# Designing a minibinder against a Blautia cold-shock protein

The starting design is a helical minibinder of 93 residues, set against a cold-shock protein from Blautia, or possibly one domain of it.

Target sequence: MKHLKMEKSDYKRGRINKVYGTVKYYNQQKCYGFIGTSDGKEYFFHISGLNKNYGGKPNADDNVEFKVSEPNDKGSVCAYNVKPILTLNMVRKALGKEHLHLKSKKDEYGNRVWLVLDDNNTIQTSDKGMSLEEVWDYVNDYQELLDDSMKYPCGC

Starting binder sequence: SAALRAARVLLEIAKSGDFSLLDQLSDEELSMMIKQIMNFMDEKLFKKMRDYTKANEGASAKEDIKVMLAIVKGEKPELIEFARRLIAKAKQQ

Predicted complex (target, then binder):
């Protein structure tokens, strides 16, 4: 009984108000953009609503978590406390440690996809391109294979 | 402060309709004005601005502000009062 009351009070205060989305647009010079959610809604955000720990500028395709503001006097809301979940900056940083980098292209439907290249600009992955999540899985799998190799060097 | 300068210029544009006043603002001040105007919009007006932005991603901040102010044109007295409140708030901070 008392435990259930605390849970109801937590729900009533909106303890779970995290929303997940994808950056649809951000312009560095204008310092604003929009985040889209899976239900098709879009939320305005300004750079002042970006969490301090966001590494670098937001980019289109960044996966983020954010909070929805209290409505203004006219009942509309915006996104604030925008936190990175999986961003282009994170992927570029992880690839850079392995001397890899990204190149974007459009697939046959016009969607942005990513290629992973080495320092000689040799494509390391499918030339059909990958989503940002697929690149993230690639670099983490690459890192795990490298770490396992270093763990058991020749005859050691 | 950038918030105070943006709010003062927003008030004068709302009163006069003279968009050349934007030419005196820095990029930071223009960005702050964008935030201020977006905080004035209701959901219907927000959707109009979002649709414009998707169709015009290369537009400048000044071009965006002109469109935002055109979208809210029918609420001129309310916008003037809103800008006055922003000025008062910024002076107390």
């Amino acid at each position: 009984m008392k435990h259930l009351k605390m849970e109801k009070s937590d729900y009533k205060r909106g303890r779970i108000n995290k929303v997940y989305g994808t950056v649809k647009y951000y312009n560095q010079q204008k310092c604003y953009g929009f985040i889209g959610t899976s239900d098709g809604k879009e939320y305005f955000f300004h750079i002042s609503g970006l969490n301090k720990n966001y590494g670098g500028k937001p980019n289109a395709d960044d996966n983020v978590e954010f909070k929805v503001s209290e409505p203004n006097d006219k009942g509309s809301v915006c996104a604030y406390n925008v936190k990175p979940i999986l961003t282009l900056n994170m992927v570029r940083k992880a690839l850079g440690k392995e001397h890899l980098h990204l190149k974007s292209k459009k697939d046959e439907y016009g969607n942005r996809v990513w290629l992973v290249l080495d320092d000689n600009n040799t494509i390391q992955t499918s030339d059909k391109g990958m989503s940002l999540e697929e690149v993230w899985d690639y670099v983490n799998d690459y890192q795990e294979l490298l770490d396992d190799s270093m763990k058991y060097p020749c005859g050691c | 402060s950038a918030a105070l300068r943006a709010a003062r210029v927003l008030l004068e544009i709302a009163k006069s309709g003279d968009f050349s006043l934007l030419d005196q603002l820095s990029d930071e001040e223009l960005s702050m004005m964008i935030k201020q105007i977006m905080n004035f919009m209701d959901e219907k007006l927000f959707k109009k601005m979002r649709d414009y932005t998707k169709a015009n991603e290369g537009a400048s901040a000044k071009e965006d502000i002109k469109v935002m102010l055109a979208i809210v044109k029918g609420e001129k007295p309310e916008l003037i009062e809103f800008a006055r409140r922003l000025i008062a708030k910024a002076k107390q901070q």

The binder's third and fourth helices lie across strands bearing the target's Tyr25, Tyr32, Phe34, Phe44 and His46. Around this aromatic surface, the binder's Asp64, Lys54 and Glu75 form salt bridges with the target's Lys30, Glu42 and Lys74, respectively.

All structures and outcomes here come from computational prediction, not from experiment. Each design is compared with the baseline, the best design so far, and its swaps are kept only if it ranks higher.

## K54Y and E57D

The binder's Lys54 pairs with target Glu42, while Glu57 rests on target Tyr25 and bonds to it through the backbone. What happens when they become tyrosine and aspartate?

Result: The design ranks higher and becomes the baseline. Tyr54 hydrogen-bonds to target Glu42 and also lies against Tyr25 and Phe34. Asp57 holds on to target Tyr25, and the binder's Thr53 gains a hydrogen bond to target Tyr32. Better coverage of the aromatic surface may outweigh the lost salt bridge, though neither swap is tested alone.

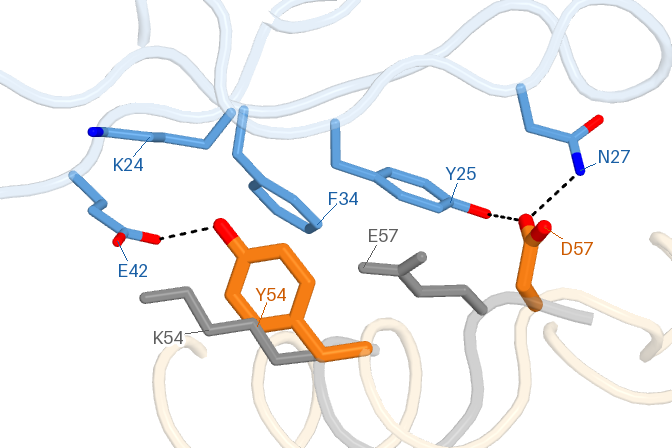
K54Y and E57D near target Tyr25, Phe34 and Glu42, with old side chains gray, new ones orange and target residues blue. Throughout, dashed lines are the polar contacts of just the one model drawn; the text follows the consensus of the predictions, so the two can differ.

## I34L and F40Y

On the binder's third helix, Ile34 touches target Tyr32 and Phe40 touches target Lys74. How do their close relatives, leucine and tyrosine, fare?

Result: The pair is predicted to weaken binding. Both new residues keep the same partners, so the contacts do not explain the decline.

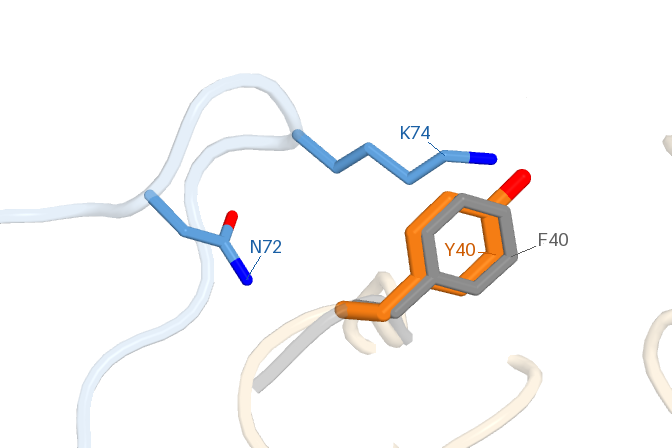
F40Y beside target Asn72 and Lys74.

## M38G and A59E

The binder's Met38 sits against target Phe34 and Phe44, and the backbone of Ala59 hydrogen-bonds to target Lys30. What do glycine and glutamate do here?

Result: The predicted effect is strongly negative, and the model cannot place the binder reliably. Glycine removes a hydrophobic side chain and tends to destabilize helices, while glutamate may crowd the loop. Either could be responsible.

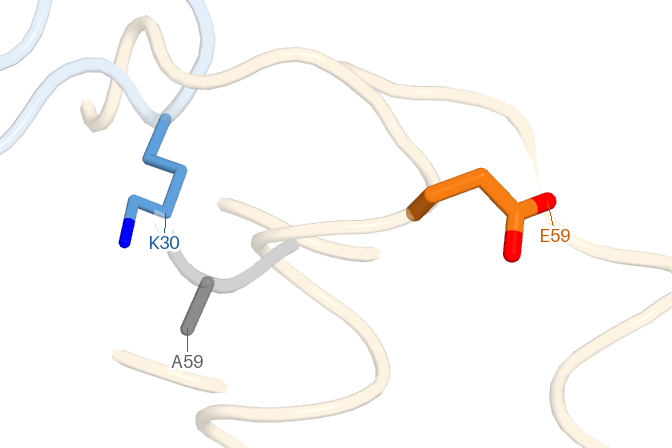
A59E near target Lys30, overlaid on the baseline's pose.

## S31Y and R50H

The binder's Ser31 hydrogen-bonds to target His46, and Arg50 lies along target Phe34 while forming a salt bridge with Glu42. How does the design respond to tyrosine and histidine?

Result: It ranks far lower, with no dependable binding arrangement. Tyrosine may be too bulky for the serine's place, and histidine, shorter than arginine and mostly uncharged, is unlikely to reproduce the salt bridge.

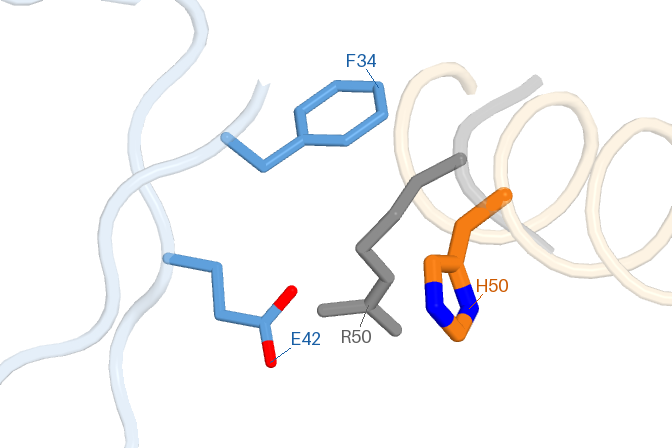
R50H by target Phe34 and Glu42, superimposed on the baseline's pose.

## D64Q and E75N

The binder's Asp64 pairs with target Lys30 and hydrogen-bonds to Tyr32, while Glu75 pairs with target Lys74. What follows when both acids become neutral amides?

Result: Predicted binding weakens sharply. Gln64 hydrogen-bonds to target Lys30 and Tyr32, but Asn75 only grazes Lys74. The binder's Ser31 and Ile34 pick up contacts with the target, yet these apparently cannot make up for the missing charge pairs.

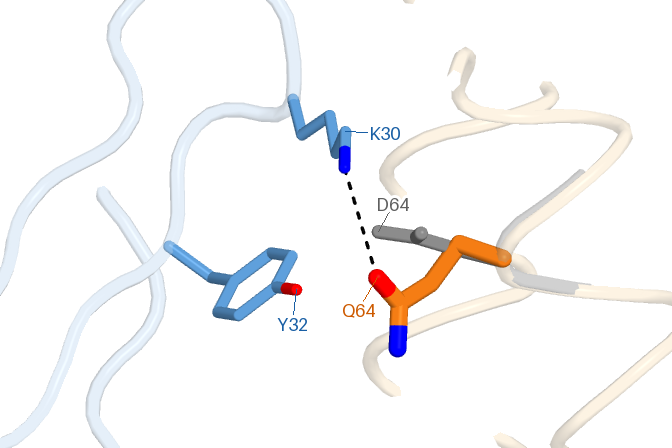
D64Q with target Lys30 and Tyr32.

## S31V and A61E

The binder's Ser31 bonds to target His46 through both side chain and backbone, and Ala61 touches target Lys30. What comes of valine and glutamate in their places?

Result: This design ranks far below the baseline. Val31 meets target Lys30, Cys31 and His46 but keeps only the backbone hydrogen bond. Glu61 touches target Lys30 without a salt bridge, and the binder's Met38 leaves target Phe34. Losing the serine hydroxyl is one plausible cause.

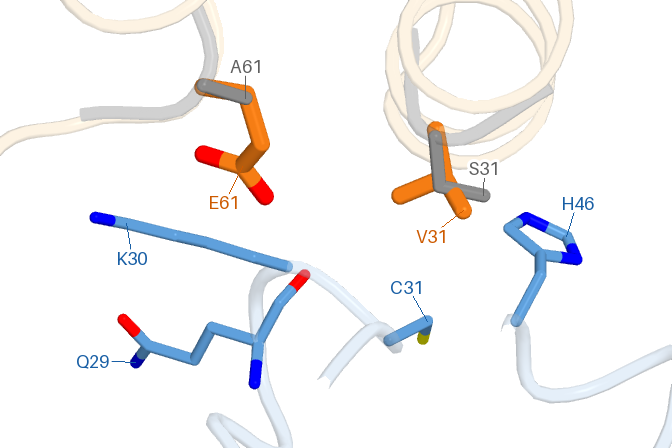
S31V and A61E among target Gln29, Lys30, Cys31 and His46.

## S31T and E43F

Besides the hold of Ser31 on target His46, the binder has Glu43, which pairs with target Lys41 and bonds through its backbone to Ser76. How do threonine at 31 and phenylalanine at 43 compare?

Result: The predicted effect is negative. Thr31 has a hydroxyl but still loses the side-chain bond to target His46, suggesting that serine's small, unbranched shape matters. Phe43 keeps only the backbone bond, and the binder's Met38 again leaves target Phe34.

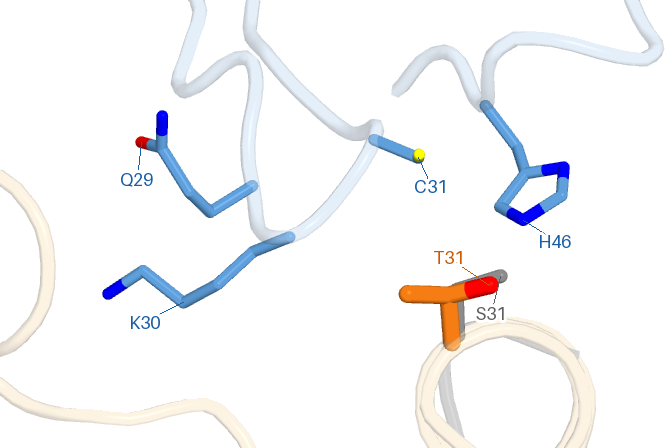
S31T next to target Lys30, Cys31 and His46.

## N56F and A59L

In the loop after the binder's fourth helix, Asn56 only brushes target Lys30, while Ala59 bonds to it through the backbone. What is the effect of phenylalanine and leucine?

Result: The design ranks lower. Contacts with target Lys30 are unchanged, and the binder's Met38 slips off target Phe34. The larger hydrophobic side chains find no new partners and may simply be left exposed.

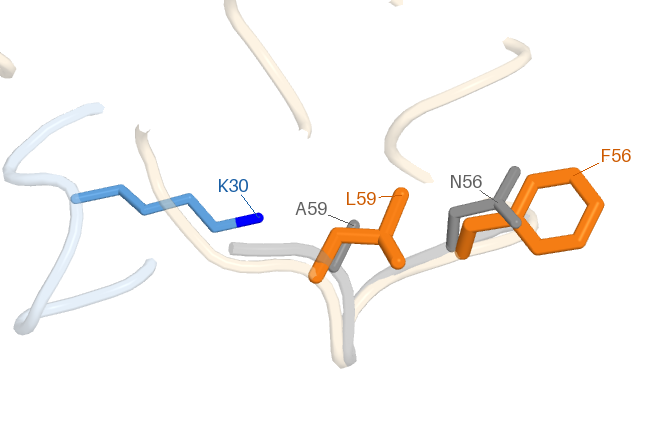
N56F and A59L near target Lys30.

## D57E and E75D

The binder's Asp57 hydrogen-bonds to target Tyr25, and Glu75 pairs with target Lys74. Does the length of these acids matter?

Result: The ranking barely moves, so the baseline stays. Glu57 bonds to target Tyr25 through the backbone, and Asp75 keeps the salt bridge. Either acid seems acceptable at both sites, hinting that Tyr54 supplies most of the earlier gain. The binder's Met38 loses target Phe34 here too, so that contact appears dispensable.

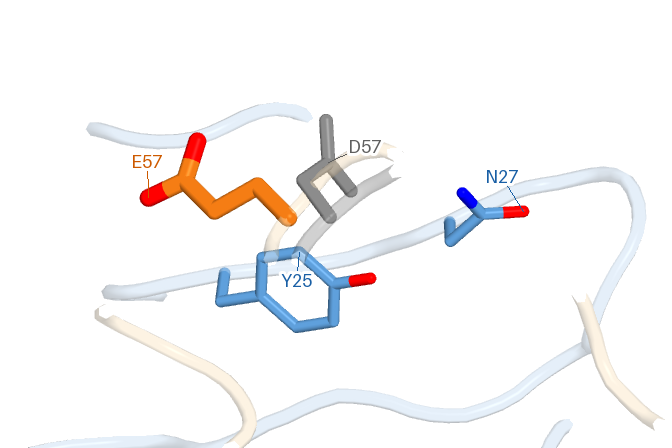
D57E alongside target Tyr25 and Asn27.

## F46Y and R50M

The binder's Phe46 nestles among target Phe34, Glu42, Tyr43 and Phe44, with Arg50 nearby on Phe34 and Glu42. What changes with tyrosine and methionine?

Result: Together they are predicted to weaken binding. Tyr46 hydrogen-bonds to the backbone of target Phe44 and Val77 but gives up Phe34, Glu42 and Tyr43. Met50 preserves the packing without the salt bridge. Both the altered ring contacts and the lost charge may contribute.

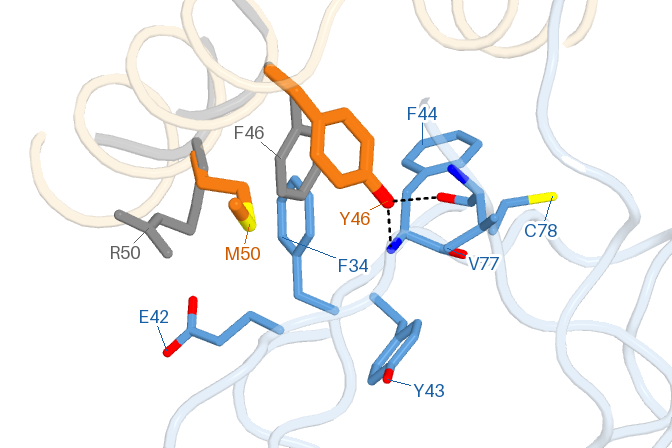
F46Y and R50M amid target Phe34, Glu42, Tyr43, Phe44 and Val77.

## K35L and D42R

The binder's Lys35 lies against target His46 and hydrogen-bonds to Ser48, while Asp42 touches target Lys74. How do leucine and arginine perform?

Result: The design ranks much lower. Leu35 contacts target Phe44 and His46 but cannot bond to Ser48. Arg42 brings a positive charge close to target Lys74, probably causing repulsion, and the binder's Met41 loses its backbone bond to target Asn72.

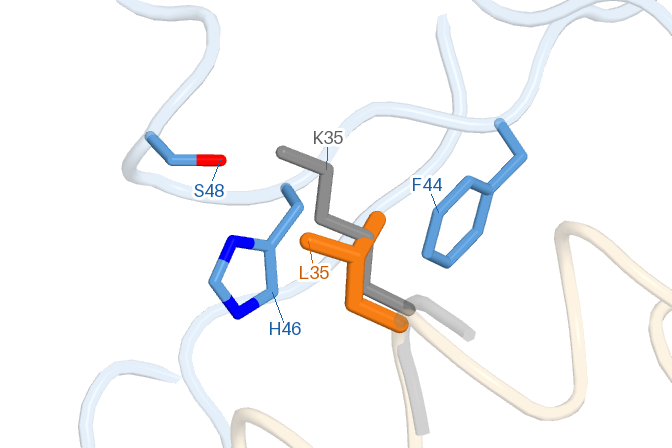
K35L near target Phe44, His46 and Ser48.

## D42S and L45E

The binder's Asp42 touches target Lys74, whereas Leu45 has no lasting contact with the target. What happens with serine at 42 and glutamate at 45?

Result: The pair is predicted to strengthen binding, and this design becomes the baseline. Ser42 still touches target Lys74, and Glu45 forms a new salt bridge with it. An acid better placed to reach the lysine is the likely benefit. The gain comes despite lost contacts between the binder's Met38 and target Phe34, and between the backbones of Met41 and Glu43 and target Ser76.

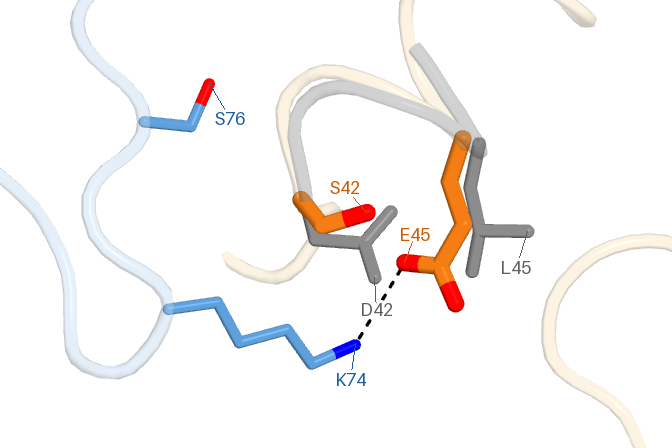
D42S and L45E with target Lys74 and Ser76.

## T53D and A59E

The binder's Thr53 sits among target Tyr25, Tyr32 and Phe34, hydrogen-bonding to Tyr32, and Ala59 bonds to target Lys30 through the backbone. What does an acid at each position do?

Result: The ranking falls steeply, and the model finds no convincing complex. Burying aspartate among aromatic rings is probably costly. However, A59E also appears in an earlier design that ranks far lower, so it could be responsible too.

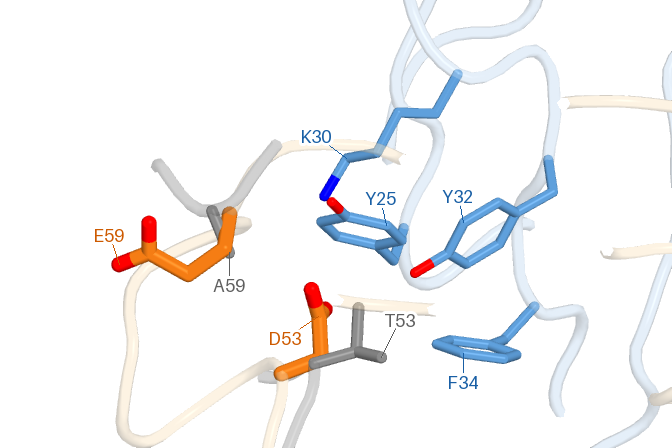
T53D and A59E on the baseline's pose, with target Tyr25, Lys30, Tyr32 and Phe34.

## E43A and T53A

The binder's Glu43 pairs with target Lys41, and Thr53 contacts target Tyr25, Tyr32 and Phe34. What if both shrink to alanine?

Result: The predicted effect is about neutral, and the swaps are dropped. Ala43 loses the salt bridge, while Ala53 still touches target Tyr32 and Phe34. The binder's Ala61 leaves target Lys30, but Asp57 gains hydrogen bonds to target Asn27, which may offset the losses.

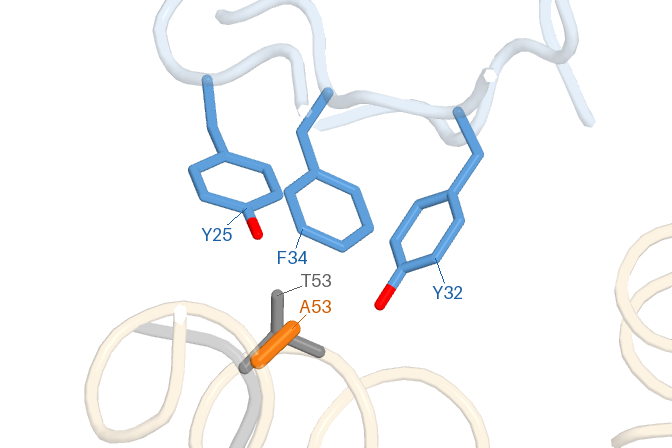
T53A facing target Tyr25, Tyr32 and Phe34.

## S42N and R50K

The binder's Ser42 touches target Lys74, and Arg50 meets target Phe34 and pairs with Glu42. How do asparagine and lysine measure up?

Result: The design ranks about level with the baseline, which stays. Both residues keep their contacts, and the binder regains Met38's contact with target Phe34 and the backbone bonds to target Ser76. Lysine's length and positive charge seem sufficient at 50.

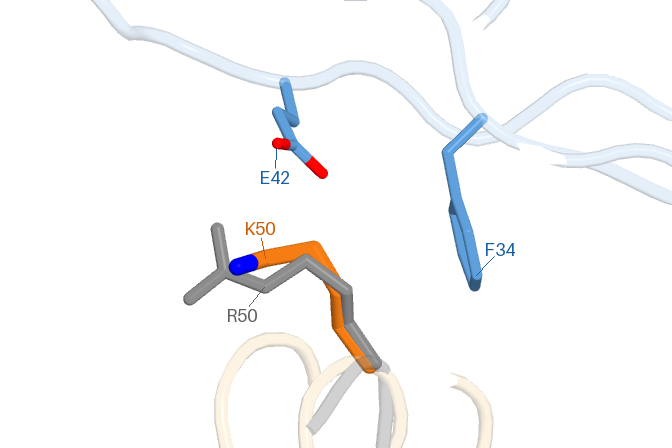
R50K against target Phe34 and Glu42.

## S42A and F46Y

The binder's Ser42 borders target Lys74, and Phe46 contacts target Phe34, Glu42, Tyr43 and Phe44. What happens when one loses a hydroxyl and the other gains one?

Result: The swaps are predicted to weaken binding greatly, leaving the binder's placement uncertain. Both designs with Tyr46 rank lower, suggesting that its hydroxyl fits poorly, though alanine may also disturb the loop.

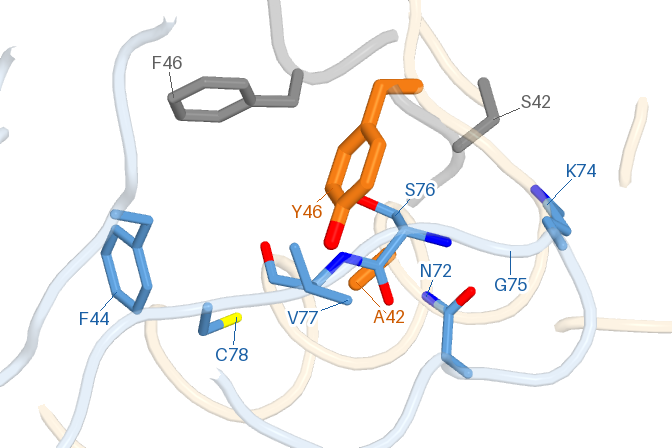
S42A and F46Y overlaid on the baseline's pose, near target Phe44, Asn72, Lys74 and Val77.

## E43Q and R50K

The binder's Glu43 and Arg50 form salt bridges with target Lys41 and Glu42, respectively. What do glutamine and lysine make of these sites?

Result: Predicted binding is essentially unchanged, and the baseline stands. Gln43 trades its salt bridge for a hydrogen bond to target Ser76, while Lys50 again keeps arginine's contacts. The link to target Lys41 appears optional.

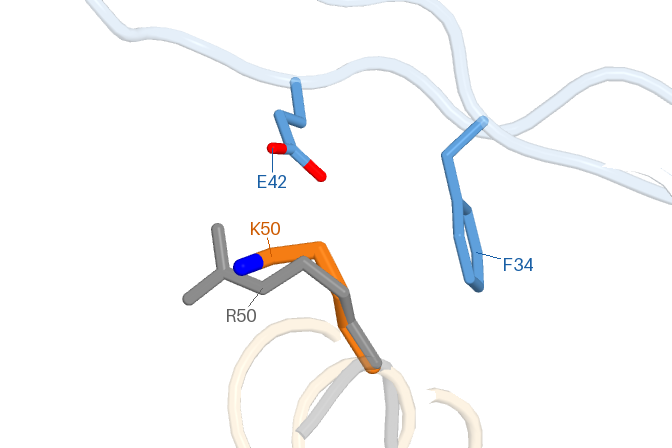
R50K beside target Phe34 and Glu42.

## The best design and what the target wants

The best design carries D42S, L45E, K54Y and E57D. It ranks far higher than the start, and its interface is confidently predicted.

Final binder sequence: SAALRAARVLLEIAKSGDFSLLDQLSDEELSMMIKQIMNFMSEKEFKKMRDYTYANDGASAKEDIKVMLAIVKGEKPELIEFARRLIAKAKQQ

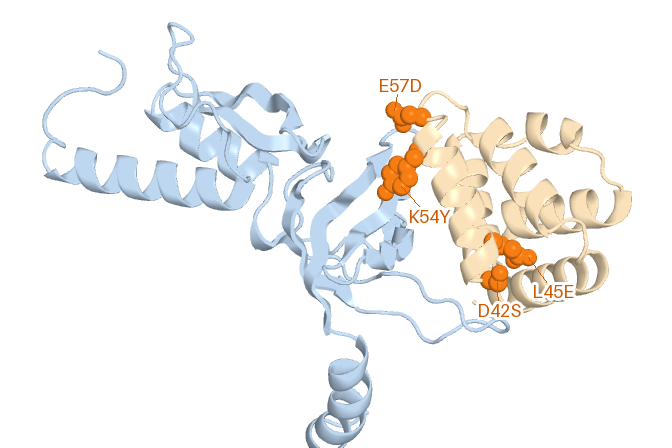
The final complex, with the target pale blue, the binder pale orange and side chains that differ from the start as orange spheres.

Since the swaps come in pairs, the preferences at single positions are inferences. Over the target's aromatic surface, the predictions favor a binder with Phe46, Tyr54, the original Ile34 and Met38, and a small uncharged residue at 53. Near target His46 and Ser48, they favor keeping Ser31 and Lys35.

Around the edge, they favor complementary charges: arginine or lysine at 50 for target Glu42, Asp64 for target Lys30, and acids at 45 and 75 for target Lys74. Binder position 42 accepts serine or asparagine, 57 takes either acid, and 43 tolerates alanine or glutamine.

The predictions argue against a binder with larger side chains at 31 or 59, tyrosine at 46, an acid at 53, positive charge beside target Lys74, or neutral amides replacing the acids at both 64 and 75.